A binder for this site on a tetrapyrrole methylase domain-containing protein from Euryarchaeota faced a problem of chemical fit. The surface was mostly helical and rich in alanine, whose methyl group offers little to grip, while serines and charged side chains lay among the nonpolar ones. Every structure and effect reported here came from a computational model's assessment of the interface, not from measurement.

Target sequence: MIIVGVGAGTGMLTEEGIAKIRAAKLIYGSDRAIELAKPYAAVDAELIEITDYKALRTLPDDAVVLSTGDPLMAGLGYLPGEVIPGISSMQVAFARLKASWTNVAVVNAHGKDHASAISRAVADAAAGHSVFVIADPDFSVAELAKALTAVSADMRIAVCEDLGYSYERVAEGTVVQPPDVRSRLFCVVVGY

Starting binder sequence: SAETERDLRTMRVLLRLIRRQIRQGGDPEVIAILARAFLSVAEKVGGDNPELRELVRQLREALS

A model of the two together, with the target as the first chain:
């Protein structure tokens, strides 16, 4: 199979990714990934929503599996086959903030054990990194901000929601007055 | 190694922040998060590094 990053939102595929999608007859993805890829798929291509992630490993060598954002930023890049990059939510977030990401530490808070993720973000911020947090809908920006006040009360924090869509929101604040979260699809940038 | 030295510096920074929080009567929950951050970096360094052992001892003293 070929794993293709479709980007964080609309228009964020690469030409390389588009070429793979156009050539494919069998395309698997989440609903969101399929919507981003659909304009480029061949008219006779079969577009199938993933309902069983374990079964993906049995797909033919020429099947395309779509991954939102970039496949190696907590996506489907662990699957066997060629990985084609997409524009990650981190690249979009840092572009909106007009901030360099060459000194970034990435923390994956998606799933469970948010306390460990917050502790890692605190350690990375204390080491002088900006931090990009991959969040899930239950991740507490308020708890992260509270912990970071001990590192620096002036530290900037941004909530980046629905990046790449017309309704995207980038809200900036400080760790003493952090932005609210209004969407289920978001990431957090601190210390930029 | 260069990575170990950076991690030890991070531990020194975190210990200073913990001591400041304790001195100022800071939120125990924040102190606990800082201590967890310190210990996670200590686990990365690992082994029998003498400076690591001394820093861990100083953390215990600060929290006692």
């Amino acid at each position: 199979m070929i794993i293709v990053g479709v980007g964080a939102g609309t228009g964020m595929l690469t030409e390389e990714g588009i070429a793979k999608i156009r050539a494919a007859k069998l395309i698997y993805g989440s609903d969101r990934a399929i919507e981003l890829a659909k304009p480029y798929a061949a008219v006779d291509a079969e577009l199938i929503e993933i309902t069983d992630y374990k079964a993906l490993r049995t797909l033919p060598d020429d099947a395309v599996v779509l991954s939102t954002g970039d496949p190696l930023m907590a996506g489907l890049g662990y699957l066997p086959g060629e990985v084609i990059p997409g524009i990650s939510s981190m690249q979009v977030a840092f572009a909106r903030l007009k901030a360099s990401w060459t000194n970034v530490a990435v923390v994956n808070a998606h799933g469970k054990d948010h306390a460990s993720a917050i502790s890692r973000a605190v350690a990375d911020a204390a080491a002088g990194h900006s931090v990009f947090v991959i969040a899930d809908p239950d991740f507490s920006v308020a708890e992260l901000a509270k912990a970071l006040t001990a590192v620096s009360a002036d530290m900037r924090i941004a909530v980046c929601e629905d990046l790449g869509y017309s309704y995207e929101r980038v809200a900036e604040g400080t760790v003493v007055q952090p932005p609210d979260v209004r969407s289920r699809l978001f990431c957090v940038v601190v210390g930029y | 190694s260069a990575e170990t030295e950076r991690d030890l510096r991070t531990m020194r920074v975190l210990l200073r922040l913990i001591r400041r929080q304790i001195r100022q009567g800071g939120d125990p929950e924040v102190i606990a998060i800082l201590a967890r951050a310190f210990l996670s970096v200590a686990e990365k360094v690992g082994g029998d590094n003498p400076e690591l052992r001394e820093l861990v001892r100083q953390l215990r003293e600060a929290l006692s």

The 64-residue minibinder met the target with two helices and the loop between them. Each round tested one swap against the current lead, which at first was the starting design.

## Round 1: position 27

With tryptophan in place of the binder's Asp27, the modelled interface was about as good as before. The loop aspartate had formed a salt bridge with the target's Lys146. Tryptophan rested against that lysine instead, and the binder's Glu29 also closed up to it, so packing may have compensated for the lost charge pair. The swap was not kept.

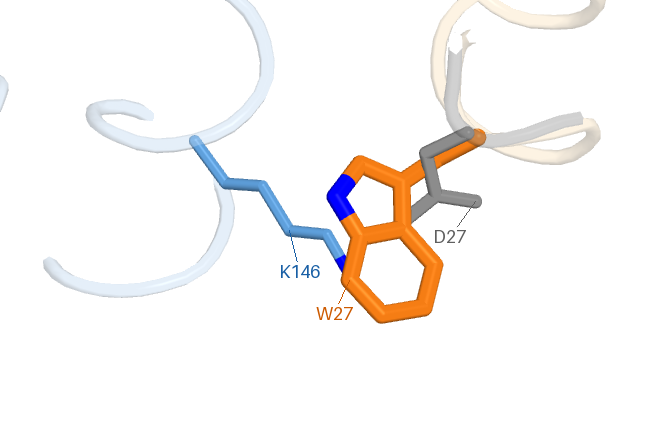
Tryptophan in place of Asp27 near Lys146, with the old side chain gray, the new one orange and the target's residues blue. The close-ups each come from a single predicted structure, whose polar contacts are dashed; the description keeps to bonds found in a majority of the models.

## Round 2: position 14

Histidine in place of Leu14 was predicted to destabilize the complex severely. The leucine, on the first helix, had lain against the target's Ala126, whereas the variant could not be placed reliably. A polar, rigid ring was probably a poor substitute for an aliphatic side chain there.

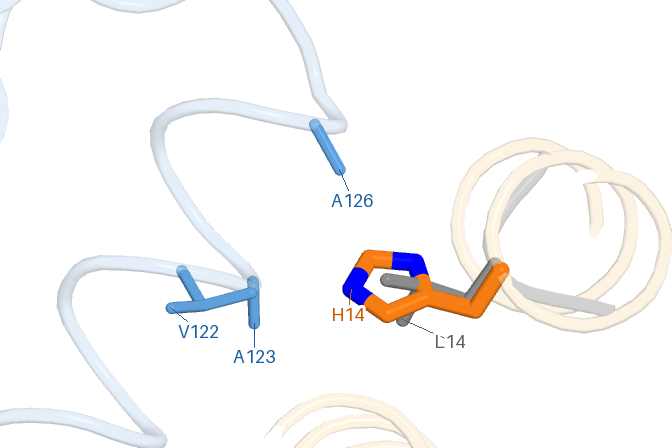
Histidine in place of Leu14, laid onto the earlier pose, with the target's Val122, Ala123 and Ala126.

## Round 3: position 37

Proline in place of Ala37, on the second helix, left the expected affinity about the same. Alanine had contacted the target's Val122 and Ala123, but the binder shifted and proline only grazed Ala115 and Ser119. The first helix lost contacts with Ala126, Ala127 and Val151, while its Thr10 reached Ser119 and its Glu3 and Asp7 formed salt bridges with Arg120. These changes apparently balanced, and alanine stayed.

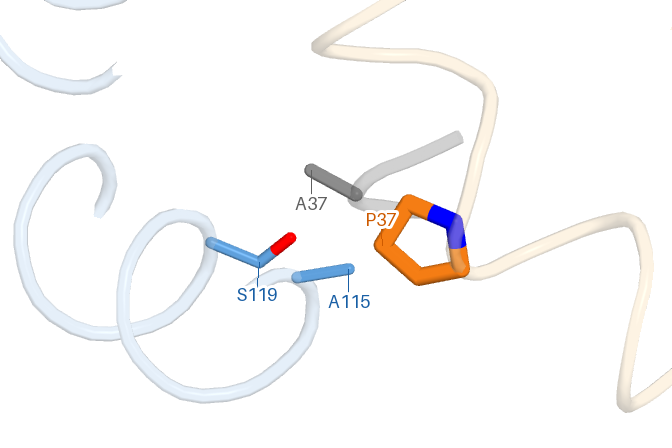
Proline in place of Ala37 near the target's Ala115 and Ser119, with the old binder laid onto the new pose.

## Round 4: position 13

Glutamate in place of Val13 made no clear difference to the modelled interface. Both side chains merely brushed the target's Ala126, suggesting that this first-helix position was peripheral enough to accept a charge. Valine was retained.

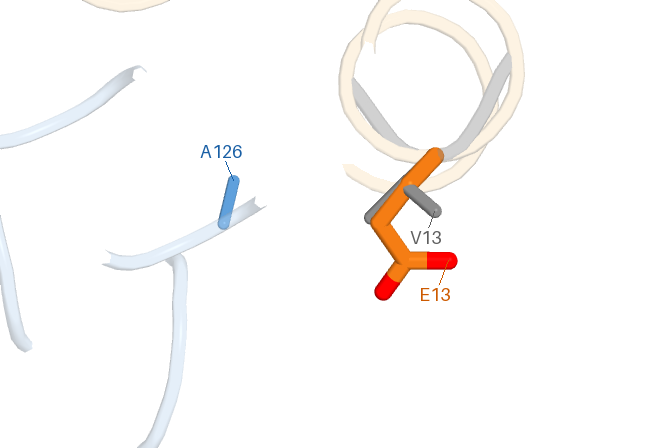
Glutamate in place of Val13, beside the target's Ala126.

## Round 5: position 17

Methionine in place of Leu17 was expected to reduce affinity sharply. Both residues lay against the target's Val151 from the first helix, so the contacts did not explain the loss. Leucine's branched shape may have fitted better than the more flexible methionine.

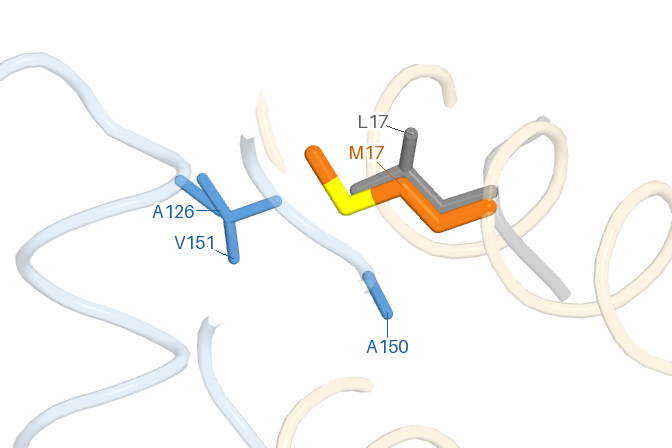
Methionine in place of Leu17, with the target's Ala126, Ala150 and Val151.

## Round 6: position 36

Glutamine in place of Arg36 was predicted neither to stabilize nor to destabilize the complex appreciably. From the second helix, arginine had scarcely reached the target's Ser119, whereas glutamine sat against it and formed a hydrogen bond. Such a bond may gain little when water can satisfy both partners, and the swap was set aside.

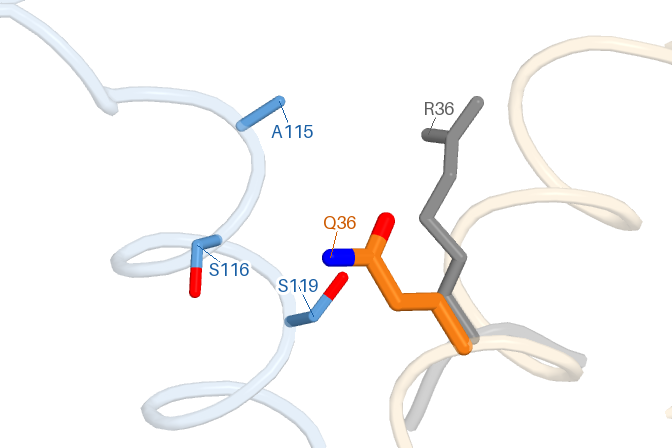
Glutamine in place of Arg36, with the target's Ala115, Ser116 and Ser119.

## Round 7: position 13

Isoleucine in place of Val13 left the modelled interface essentially level with the current lead's. The larger side chain still only skimmed the target's Ala126, although the binder's Leu14 gained contact with Ala123. As with glutamate, the position seemed to matter little in this pose, and valine remained.

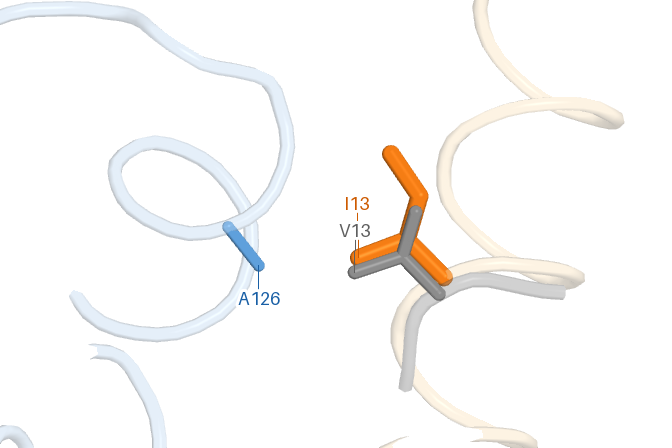
Isoleucine in place of Val13, beside the target's Ala126.

## Round 8: position 17

With glutamate in place of Leu17, the modelled interface deteriorated badly. Leucine had met the target's Val151, but no dependable arrangement emerged for the variant. A carboxylate is costly to bury against nonpolar groups, although the methionine result suggested that shape mattered here as well as hydrophobicity.

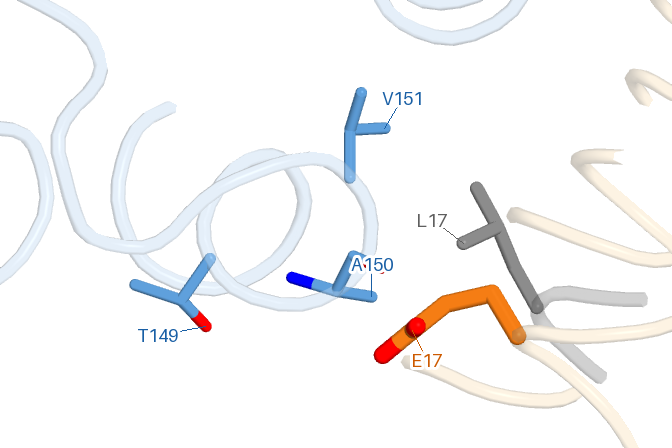
Glutamate in place of Leu17, with the target's Thr149, Ala150 and Val151.

## Round 9: position 10

Isoleucine in place of Thr10 was predicted to stabilize the complex, and this variant became the current lead. Threonine had touched the target's Ala127. The binder now shifted, seating isoleucine on the first helix against Ser119, Arg120 and Ala123. Replacing a hydroxyl with hydrocarbon plausibly suited the alanine methyl and the aliphatic stem of the arginine.

The shift also brought the binder's Val13 onto Ala123 and Leu14 onto Ser119, while Leu14 left Ala126, Leu17 left Val151 and Leu34 left Ala150. The gain therefore belonged to a rearranged interface, and came despite the binder's Arg6 approaching the like-charged Arg120.

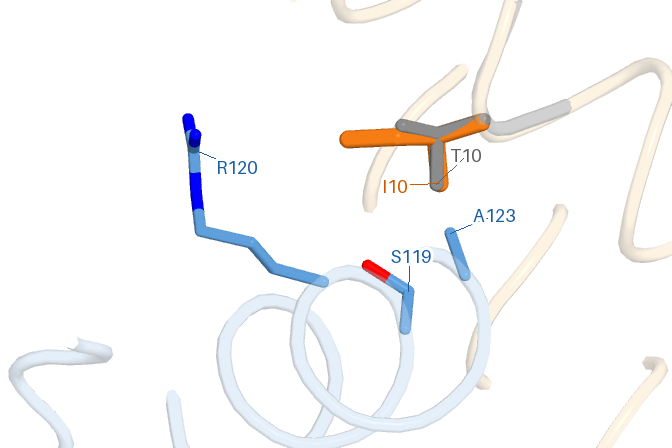
Isoleucine in place of Thr10 near the target's Ser119, Arg120 and Ala123, with the old binder laid onto the new pose.

## Round 10: position 33

Leucine in place of Ile33 was expected to reduce affinity greatly. Isoleucine, on the second helix, had spanned the target's Glu143, Lys146 and Ala147, and leucine kept only the first two. Moving the side-chain branch may have cost a useful nonpolar contact with Ala147 in this design.

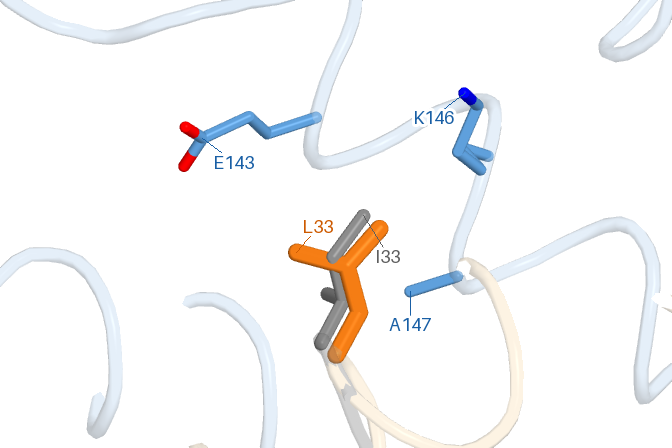
Leucine in place of Ile33, with the target's Glu143, Lys146 and Ala147.

## Round 11: position 10

Phenylalanine in place of Ile10 caused the modelled interface to deteriorate markedly. The ring kept isoleucine's contacts with the target's Arg120 and Ala123 but lost Ser119. Even relief of the close approach between the binder's Arg6 and Arg120 did not offset this, which suggested that a bulky aromatic fitted the patch poorly.

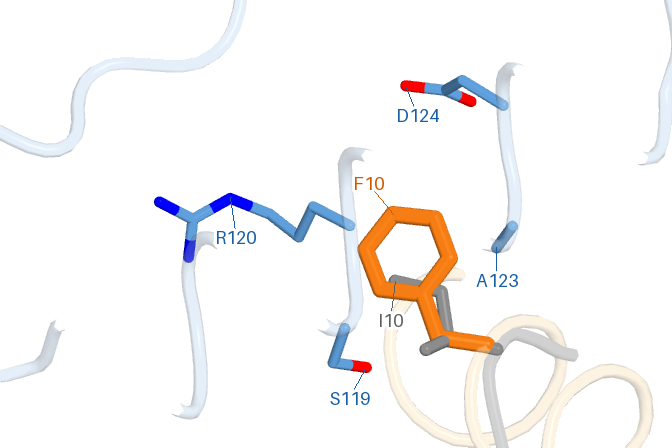
Phenylalanine in place of Ile10, with the target's Ser119, Arg120, Ala123 and Asp124.

## Round 12: position 14

Arginine in place of Leu14 was predicted to destabilize the complex heavily. Leucine by then lay against the target's Ser119 and Val122, and the variant's position could not be established with any certainty. Together with the histidine result, this implied that the position needed a nonpolar side chain in either pose.

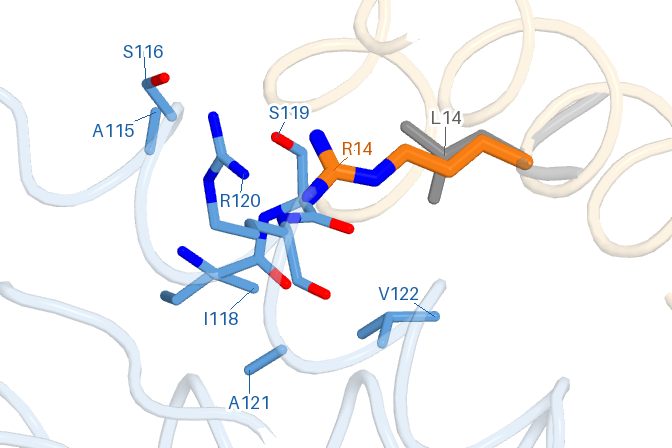
Arginine in place of Leu14, laid onto the earlier pose, with the target's residues from Ala115 to Val122, including Ser119.

## Round 13: position 37

With leucine in place of Ala37, the modelled interface improved, and the swap was carried forward with Ile10 as the current lead. Alanine had been touching the target's Ser119, whereas the longer leucine reached Ala115 and Ile118. This nonpolar packing seemed to outweigh the loss of contacts from the binder's Leu14 to Ser119 and Ile33 to Glu143, and of a hydrogen bond from its Ser40 to Asp113 in a target loop.

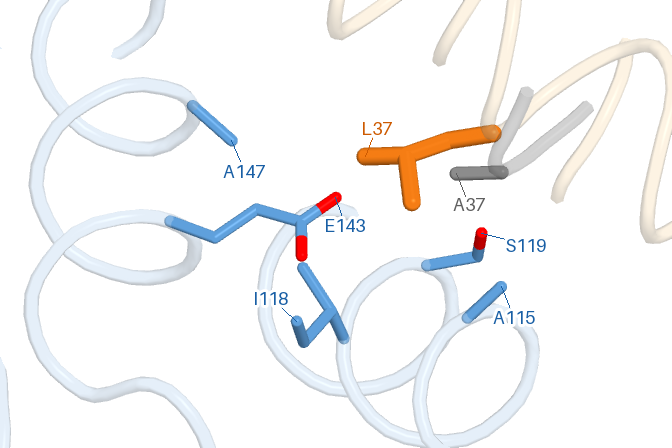
Leucine in place of Ala37, with the target's Ala115, Ile118, Ser119, Glu143 and Ala147.

## Round 14: position 10

Valine in place of Ile10 had little effect on expected affinity. It preserved the contacts with the target's Ser119, Arg120 and Ala123. Given the threonine and phenylalanine results, a compact, branched hydrocarbon appeared to be what counted. Isoleucine was kept.

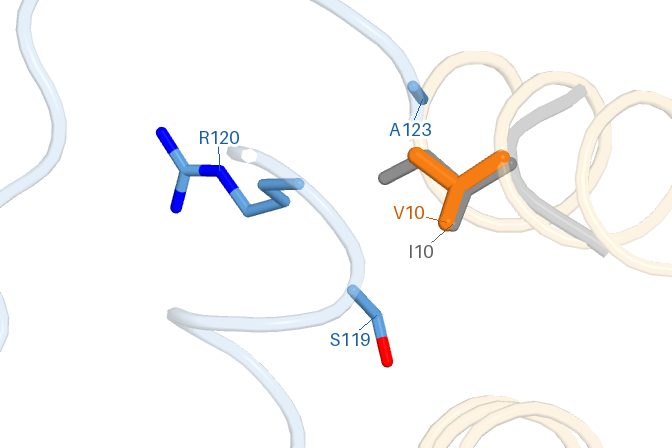
Valine in place of Ile10, with the target's Ser119, Arg120 and Ala123.

## Round 15: position 21

The modelled interface held steady with valine in place of Gln21. Either residue, on the first helix, rested against the target's Ala150, so the glutamine's amide was probably contributing little. The current lead stood.

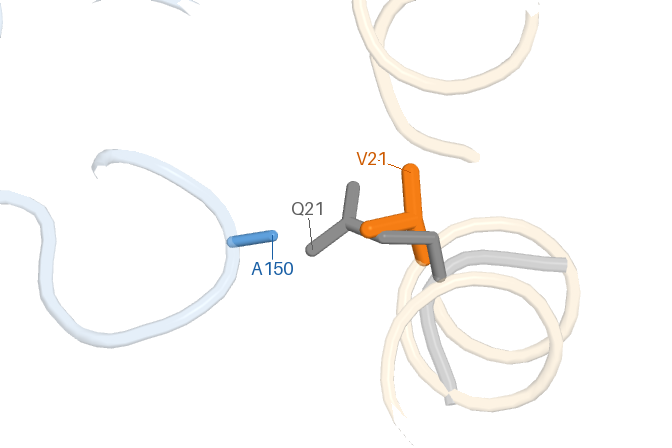
Valine in place of Gln21, beside the target's Ala150.

## Round 16: position 33

Leucine in place of Ile33, now tested alongside Leu37, left the predicted stability of the complex about unchanged. Leucine retained isoleucine's contacts with the target's Lys146 and Ala147 and added Glu143, although Lys146 lost its salt bridge with the binder's Asp27 and its packing with Glu29. Keeping Ala147 may explain the contrast with round 10, showing how a swap could depend on its surroundings. Isoleucine stayed.

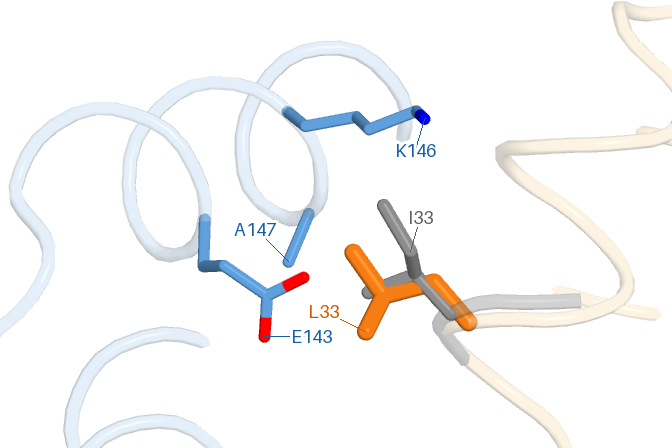
Leucine in place of Ile33 in the Leu37 design, with the target's Glu143, Lys146 and Ala147.

## Round 17: position 37

Asparagine in place of Leu37 was expected to reduce affinity. It kept contact with the target's Ile118 but exchanged Ala115 for Ser119, with which it also made a backbone hydrogen bond. The binder's Leu14 gained Ser119 and its Ser40 gained Ala115, yet these additions apparently could not replace leucine's nonpolar packing.

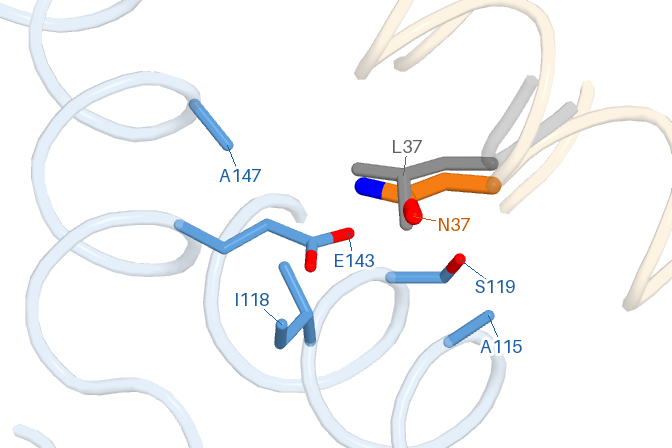
Asparagine in place of Leu37, with the target's Ala115, Ile118, Ser119, Glu143 and Ala147.

## What the predictions favored

The best design carried isoleucine in place of Thr10 and leucine in place of Ala37. Its interface was modelled with confidence and was greatly improved over the starting one.

Final binder sequence: SAETERDLRIMRVLLRLIRRQIRQGGDPEVIAILARLFLSVAEKVGGDNPELRELVRQLREALS

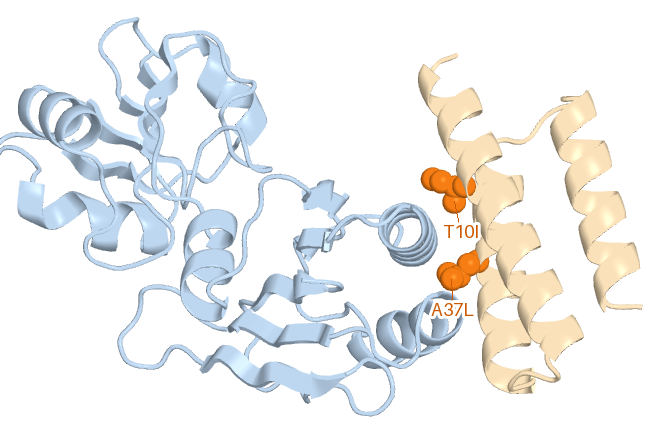
The whole final complex, with the target pale blue, the binder pale orange and the side chains that differ from the start as orange spheres.

The predictions favored aliphatic side chains of well-matched shape. Binder position 10 suited isoleucine or valine against the target's Ser119, Arg120 and Ala123, and position 37 suited leucine against Ala115 and Ile118. Leucine was also preferred at position 14, against Val122, and at position 17, which finally met Ala150 but was varied only in the earlier pose. Isoleucine was the safer choice at position 33, against Lys146 and Ala147.

Polar contacts accompanied this core. The binder's Asp27 and Glu29 paired with Lys146 and its Arg36 with Glu143, while its Lys44 hydrogen-bonded to Ser116 and its Arg20 to the backbone of Ala150. None was shown to be essential, and positions 13, 21, 27 and 36 tolerated the swaps tried, though only position 21 was tested in the final pose. The predictions weighed against an aromatic ring at position 10, histidine or arginine at 14, methionine or glutamate at 17, and trading leucine's packing at 37 for a hydrogen bond.